User: The target is a DUF736 family protein.

Target sequence: MATIGTFTSTESGFTGSIRTLALNVKARIVRVETPSDKGPHFRIYAGSVELGAAWQKRSSESDRDYLSVKLDDPSFPAPIYATLAEVDGEEGLQLIWSRPNRD

Starting minibinder: GSPEEEREAFRYFIKLTGDPRIARNLLEVYRLARRILRRLKKVSVKNLAEDLAMLEVEPEMGAFEFRKGYGISDRQARRLLRRFERLQ

A model of the two together, with the target as the first chain:
């Protein structure tokens, strides 16, 4: 697994950066004012480009809140799925990615 | 899963999908999910129903959430997704 971004809380959500070999952008995670039952809780932007969405969840294992993040853009070969969470010993929130295991 | 919990889950599936056929299919997957997750204690009906409903709207995000949020293997998370897809 890898940290591919770092974020801090803001009044409207979160702000930070996303860095991979192919992606190096500042990003904003913006709370959806009135989310539908099916819709995302947050949308994710780099400038005017919408990169993705997020859903607030609670881990049964750790009993902590986190965001489930989907990033998707026509330039990506596949959507990127990651977790935005606090990590003990680190300031702010880390965007954590891991390659899916096919077993 | 008790009959009362399954009725509660079905009400959530109706609300979340707006379609009784899809809700019945999700209830079948709910039963499978309860078997897979039986080692986890305090899994609320509401949260599990919401996470299962994600399989209908965003299938790969739904499977990802089961892997990361519930700590099950990718194989078991895909088992839930495949069961739902077969019922459709």
């Amino acid at each position: 697994m890898a940290t591919i971004g770092t974020f801090t809380s803001t009044e409207s959500g979160f702000t930070g950066s996303i860095r991979t070999l192919a992606l190096n952008v500042k990003a904003r995670i913006v709370r959806v004012e009135t989310p539908s039952d099916k819709g995302p809780h947050f949308r994710i932007y780099a400038g005017s480009v919408e990169l993705g969405a997020a859903w607030q969840k609670r881990s049964s294992e750790s009993d902590r809140d986190y965001l489930s993040v989907k990033l998707d853009d026509p330039s990506f070969p596949a959507p990127i799925y990651a977790t935005l969470a606090e990590v003990d010993g680190e300031e702010g929130l880390q965007l954590i990615w891991s390659r899916p295991n096919r077993d | 899963g008790s009959p009362e919990e399954e009725r509660e889950a079905f009400r959530y599936f109706i609300k979340l999908t707006g379609d009784p056929r899809i809700a019945r299919n999700l209830l079948e997957v709910y039963r499978l999910a309860r078997r897979i997750l039986r080692r986890l204690k305090k899994v609320s009906v509401k949260n599990l129903a919401e996470d299962l409903a994600m399989l209908e709207v965003e299938p790969e995000m739904g499977a990802f959430e089961f892997r990361k949020g519930y700590g099950i293997s990718d194989r078991q998370a895909r088992r839930l997704l495949r069961r739902f897809e077969r019922l459709q």

All structures and binding effects here are computed, and only experiments could confirm them.

How would binding shift with N47→E and E50→D? Both sit in the binder's helix 3, without steady target contacts.

Reply: It would likely weaken, so the starting design remains the baseline. The mutant has no reliable predicted placement, and neither replacement can be singled out.

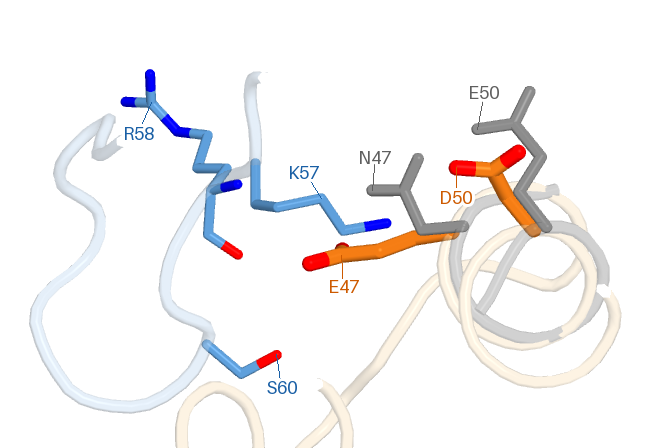
N47→E and E50→D, overlaid on the earlier pose near target K57, R58 and S60, with old side chains gray, new ones orange and target residues blue. The close-ups each come from a single predicted structure, whose polar contacts are dashed; the text follows the consensus of the predictions, so the two can differ.

User: Would F13→L with K68→H bind any differently? F13, in helix 1, has no steady contact; K68, in helix 4, grazes the target's T83 and S98.

Reply: Yes, more strongly in the prediction, making this the baseline. H68 rests against target Y66 and T83 and hydrogen-bonds to T83, while binder R75 gains a salt bridge to target D103. A compact ring may fit better than flexible lysine, though L13, despite making no steady contact, could contribute.

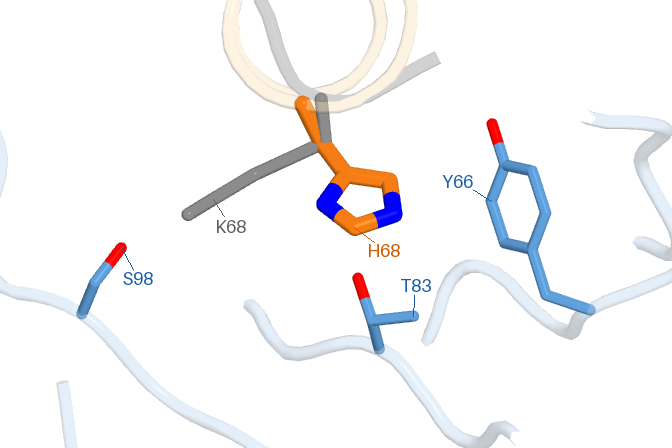
K68→H beside target Y66, T83 and S98.

User: Would you keep or drop F64→W? This helix 4 ring lies against the target's Y81 and A82.

Reply: Either way; predicted binding hardly shifts, and F64 stays. Tryptophan touches the same two residues, so its extra bulk apparently adds little.

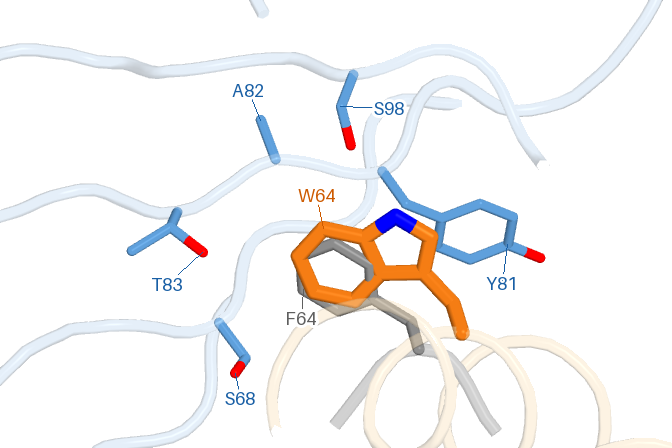
F64→W with target S68, Y81, A82, T83 and S98.

User: Rate E58→K. This loop glutamate touches the target's W55 and forms a salt bridge with its K70.

Reply: Most likely very harmful, so E58 stays. No dependable pose emerges, presumably because reversing the charge turns attraction to K70 into repulsion.

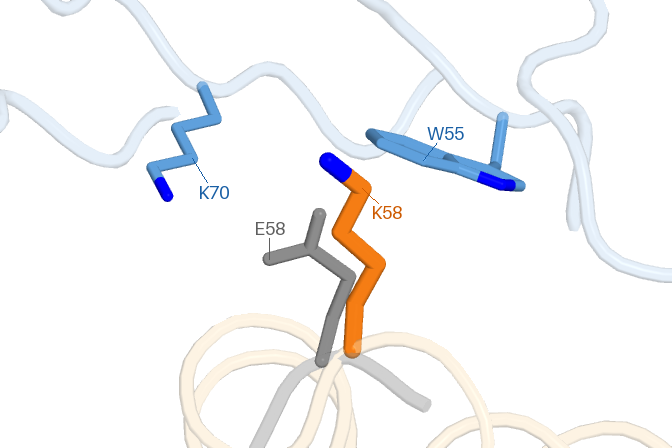
E58→K near target W55 and K70.

User: Do V45→I, N47→Q and A63→V together gain affinity? V45 in helix 3 and A63 in helix 4 lack steady contacts; N47 now brushes the target's R58 and S60.

Reply: Yes, predicted affinity improves, and all three join the baseline. Q47 hydrogen-bonds to the backbone of target R58, perhaps thanks to its longer reach, while I45 and V63 remain without steady contacts. Binder F64 gains contact with target T83 as H68 loses its hydrogen bond there. The credit can't be divided.

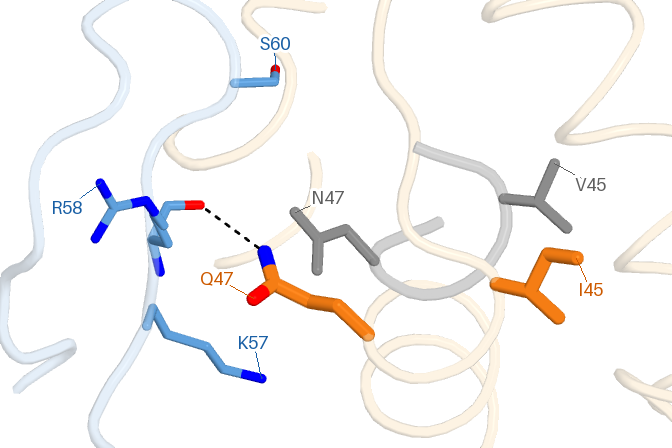
N47→Q and V45→I near target K57, R58 and S60.

User: How should Q47→E, V57→D and E58→D together rank? Q47 has that backbone bond, V57 in helix 3 leans on target K38, and E58 pairs with target K70.

Reply: About level with the baseline in predicted binding, so none is adopted. E47 loses the bond, D57 forms a salt bridge with K38, and D58 preserves the one with K70. Gains and losses may cancel.

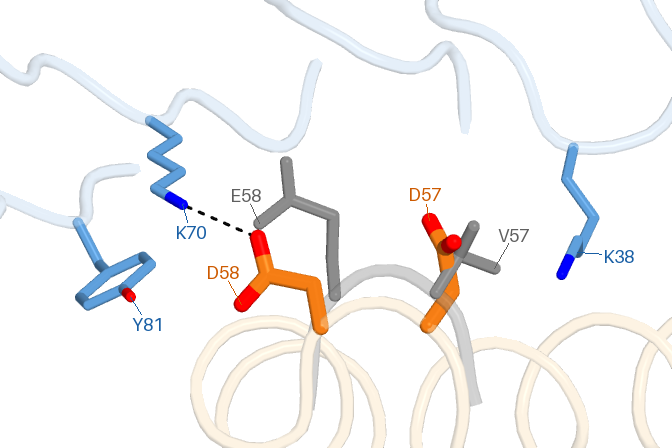
E58→D and V57→D with target K38, K70 and Y81.

User: How would binding shift with E65→D? In helix 4, E65 touches the target's S68 and K57, forming a salt bridge with the lysine.

Reply: It would probably strengthen, and D65 enters the baseline. It retains the bridge and adds a hydrogen bond to S68, suggesting that the shorter acid is better positioned. Elsewhere, binder K15 pairs with target D37, and binder K42 makes a backbone hydrogen bond with target S60.

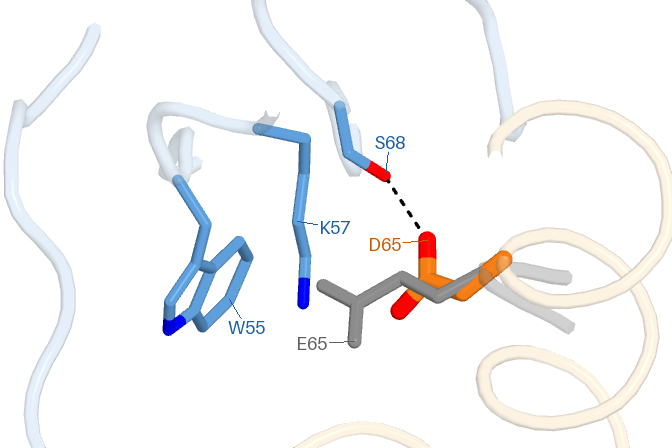
E65→D beside target W55, K57 and S68.

User: Would L16→F with R78→I bind any differently? L16, in helix 1, makes a backbone hydrogen bond with target K38; R78, in helix 5, skims target P100.

Reply: No, essentially no differently in the model, so the baseline stands. F16 settles against target D37, and I78 has no steady contact. Neither original side chain seems essential.

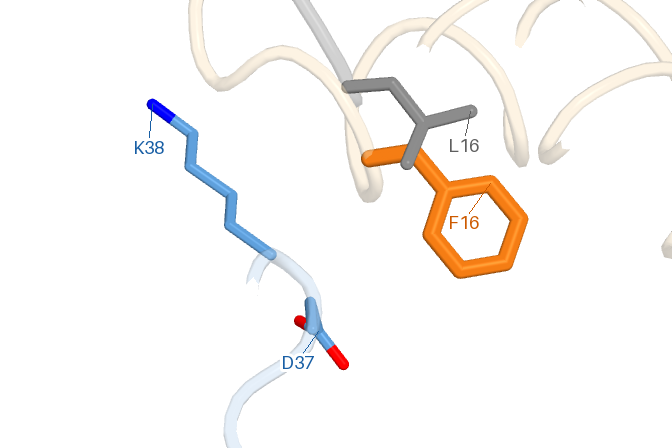
L16→F near target D37 and K38.

User: Keep or drop K15→E, L16→I and R39→N? K15, in helix 1, has its salt bridge to target D37, L16 its bond with target K38, and loop residue R39 no steady contact.

Reply: Drop them; predicted binding suffers. E15 puts negative charge near D37, I16 only grazes K38, and N39 still has no lasting partner. Repulsion is a plausible cause, but it isn't tested alone.

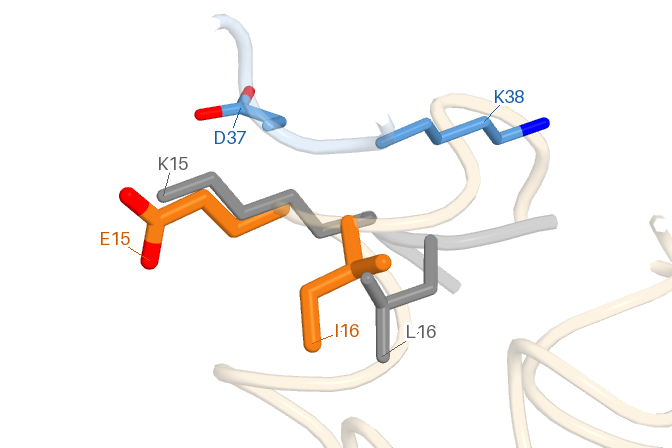
K15→E and L16→I near target D37 and K38.

User: Rate V57→E. In the current baseline, this valine has no steady target contact.

Reply: Beneficial, most likely, and it becomes the baseline. E57 only brushes target K38, and binder K42 loses a salt bridge with target D63, so the contacts don't explain the gain. Longer-range attraction to K38 is one possibility.

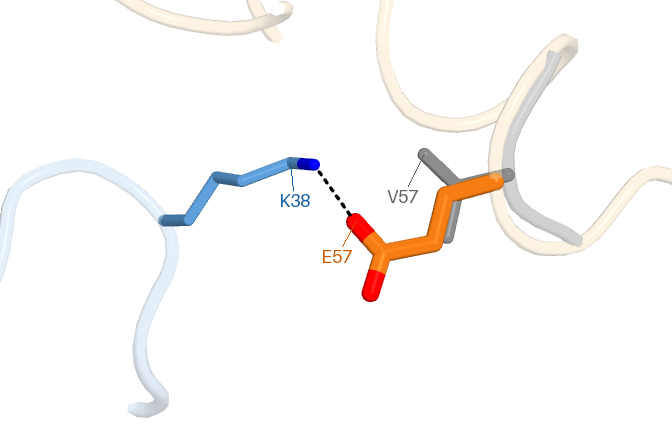
V57→E near target K38.

User: Do Q47→W, G69→M and Y70→L gain affinity? Q47 touches target K57 and bonds to the R58 backbone. In helix 4, G69 hydrogen-bonds through its backbone to target S60 and Y66, and Y70 skims S60.

Reply: No, they sharply reduce predicted affinity and are discarded. The model can't place this mutant with confidence. Tryptophan or methionine may crowd these close backbone contacts, though any of the three could be responsible.

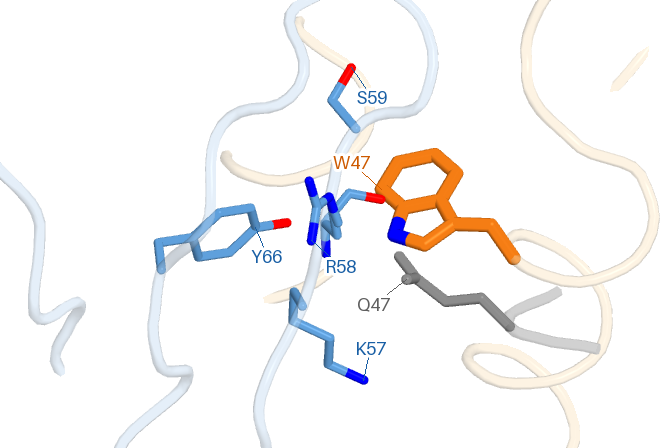
Q47→W with target K57, R58, S59 and Y66.

User: How should L40→R, E57→D and Y70→F rank? Loop residue L40 and Y70 lightly touch target S60, as E57 does target K38.

Reply: Far below the baseline in predicted binding, so they are dropped. The pose is uncertain, and losing such light contacts doesn't explain the fall. D57 appeared earlier without net harm, which tentatively points toward R40 or F70.

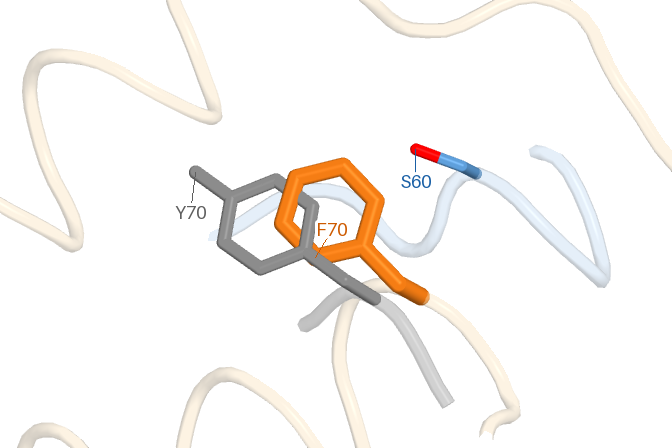
Y70→F near target S60.

User: How would binding shift with F64→I? The ring now covers the target's Y81, A82 and T83.

Reply: It would likely weaken greatly, so F64 stays. Isoleucine reaches only Y81, and binder M61 loses contact with target S68. Since tryptophan is tolerated, this patch seems to need a broad aromatic face, beyond mere hydrophobicity.

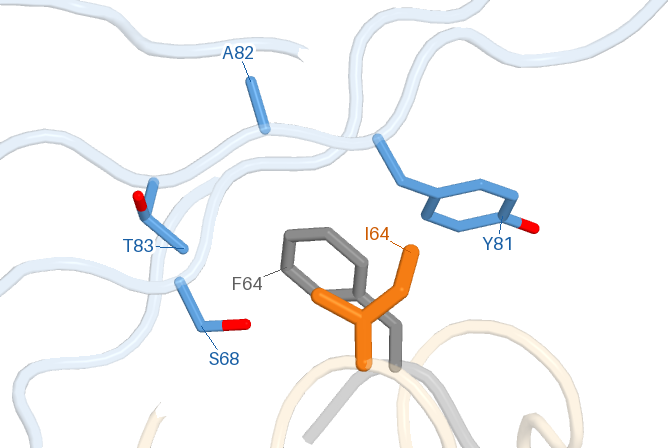
F64→I with target S68, Y81, A82 and T83.

User: Would Q47→Y bind any differently? Q47 still lies against target K57 and bonds to the R58 backbone.

Reply: Yes, much more weakly by prediction, so Q47 stays. Tyrosine only grazes R58, and binder K42 loses its bond with target S60. The mutant carrying E47 also lacked the R58 bond yet held level, so the ring's bulk may matter more than that lost bond.

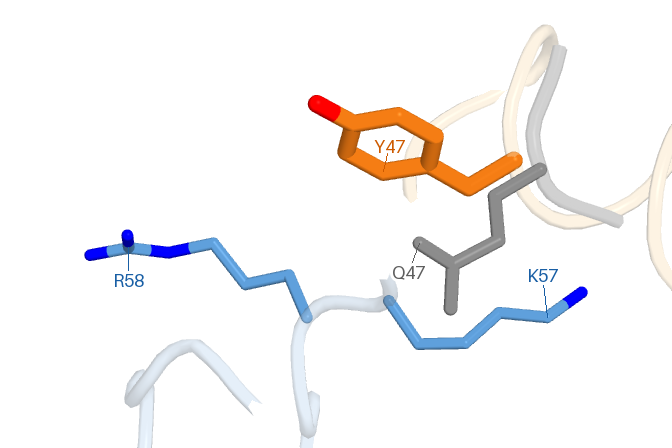
Q47→Y near target K57 and R58.

User: Keep or drop D74→Q? D74, in helix 5, rests against the target's N101.

Reply: Either way; computed binding stays about the same, and D74 remains. Q74 adds backbone hydrogen bonds with target P100 and D103, and binder S73 and R75 also bond to D103. These contacts may count for little because the target's tail is probably mobile and exposed to water.

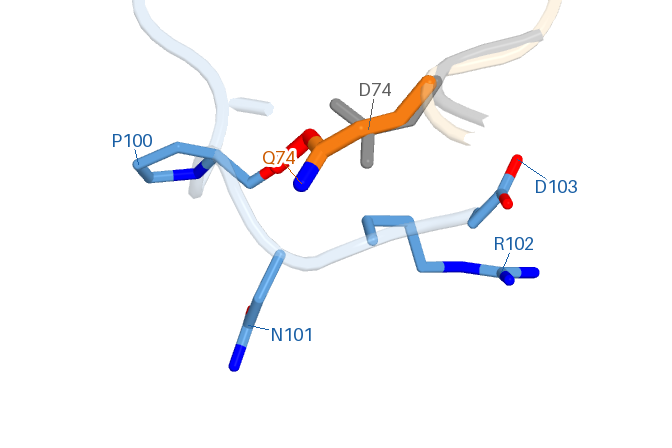
D74→Q with target P100, N101, R102 and D103.

User: Rate D51→R. This helix 3 aspartate forms a salt bridge with the target's K57.

Reply: Most likely very harmful, so D51 stays. Arginine hydrogen-bonds to target Y66 and the R58 backbone, but brings positive charge close to K57, while binder Q47 loses its hold on K57 and R58. The new bonds apparently can't offset the repulsion and disruption.

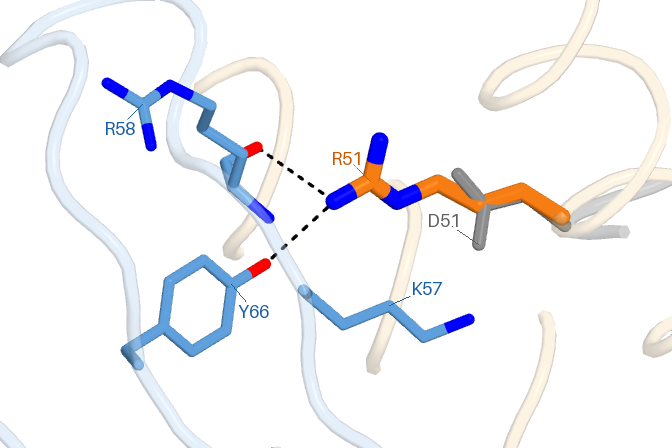
D51→R with target K57, R58 and Y66.

User: Which design is best overall, and what does this target want?

Reply: The best carries F13→L, V45→I, N47→Q, V57→E, A63→V, E65→D and K68→H. It is predicted to bind far better than the starting design, with a confidently modelled interface.

Its sequence: GSPEEEREAFRYLIKLTGDPRIARNLLEVYRLARRILRRLKKVSIKQLAEDLAMLEEEPEMGVFDFRHGYGISDRQARRLLRRFERLQ

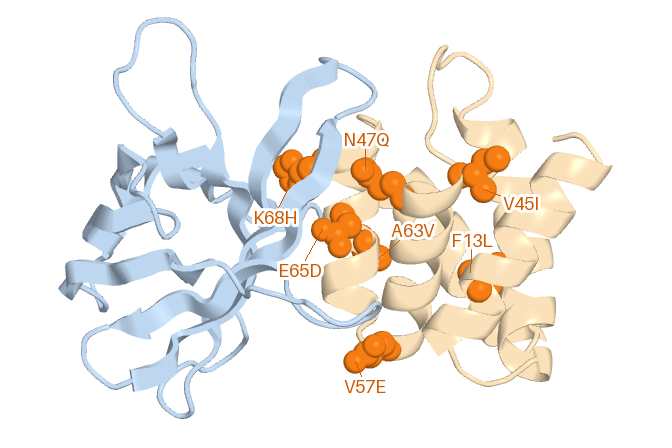
The whole final complex, with the target pale blue, the binder pale orange and side chains that differ from the start as orange spheres.

The predictions favor nonpolar and aromatic side chains across the target's strands. Binder M54 and M61, neither varied here, cover target W55, with M61 also reaching S68, K70 and Y81. Binder position 64 needs an aromatic ring against target Y81, A82 and T83, and H68 fits alongside on target Y66 and T83.

Around that core, they favor acids facing the target's lysines: binder D51 near K57, an acid at 58 for K70, and E57 near K38. At binder position 65, aspartate beats glutamate and hydrogen-bonds to target S68. Less certainly, they favor binder K15 beside target D37, and Q47 and G69 for bonding to the backbone at target R58 and S60.

They disfavor positive charge at binder positions 51 and 58, bulky rings at 47 and isoleucine at 64, and show no clear reward for extra hydrogen bonds to the target's tail.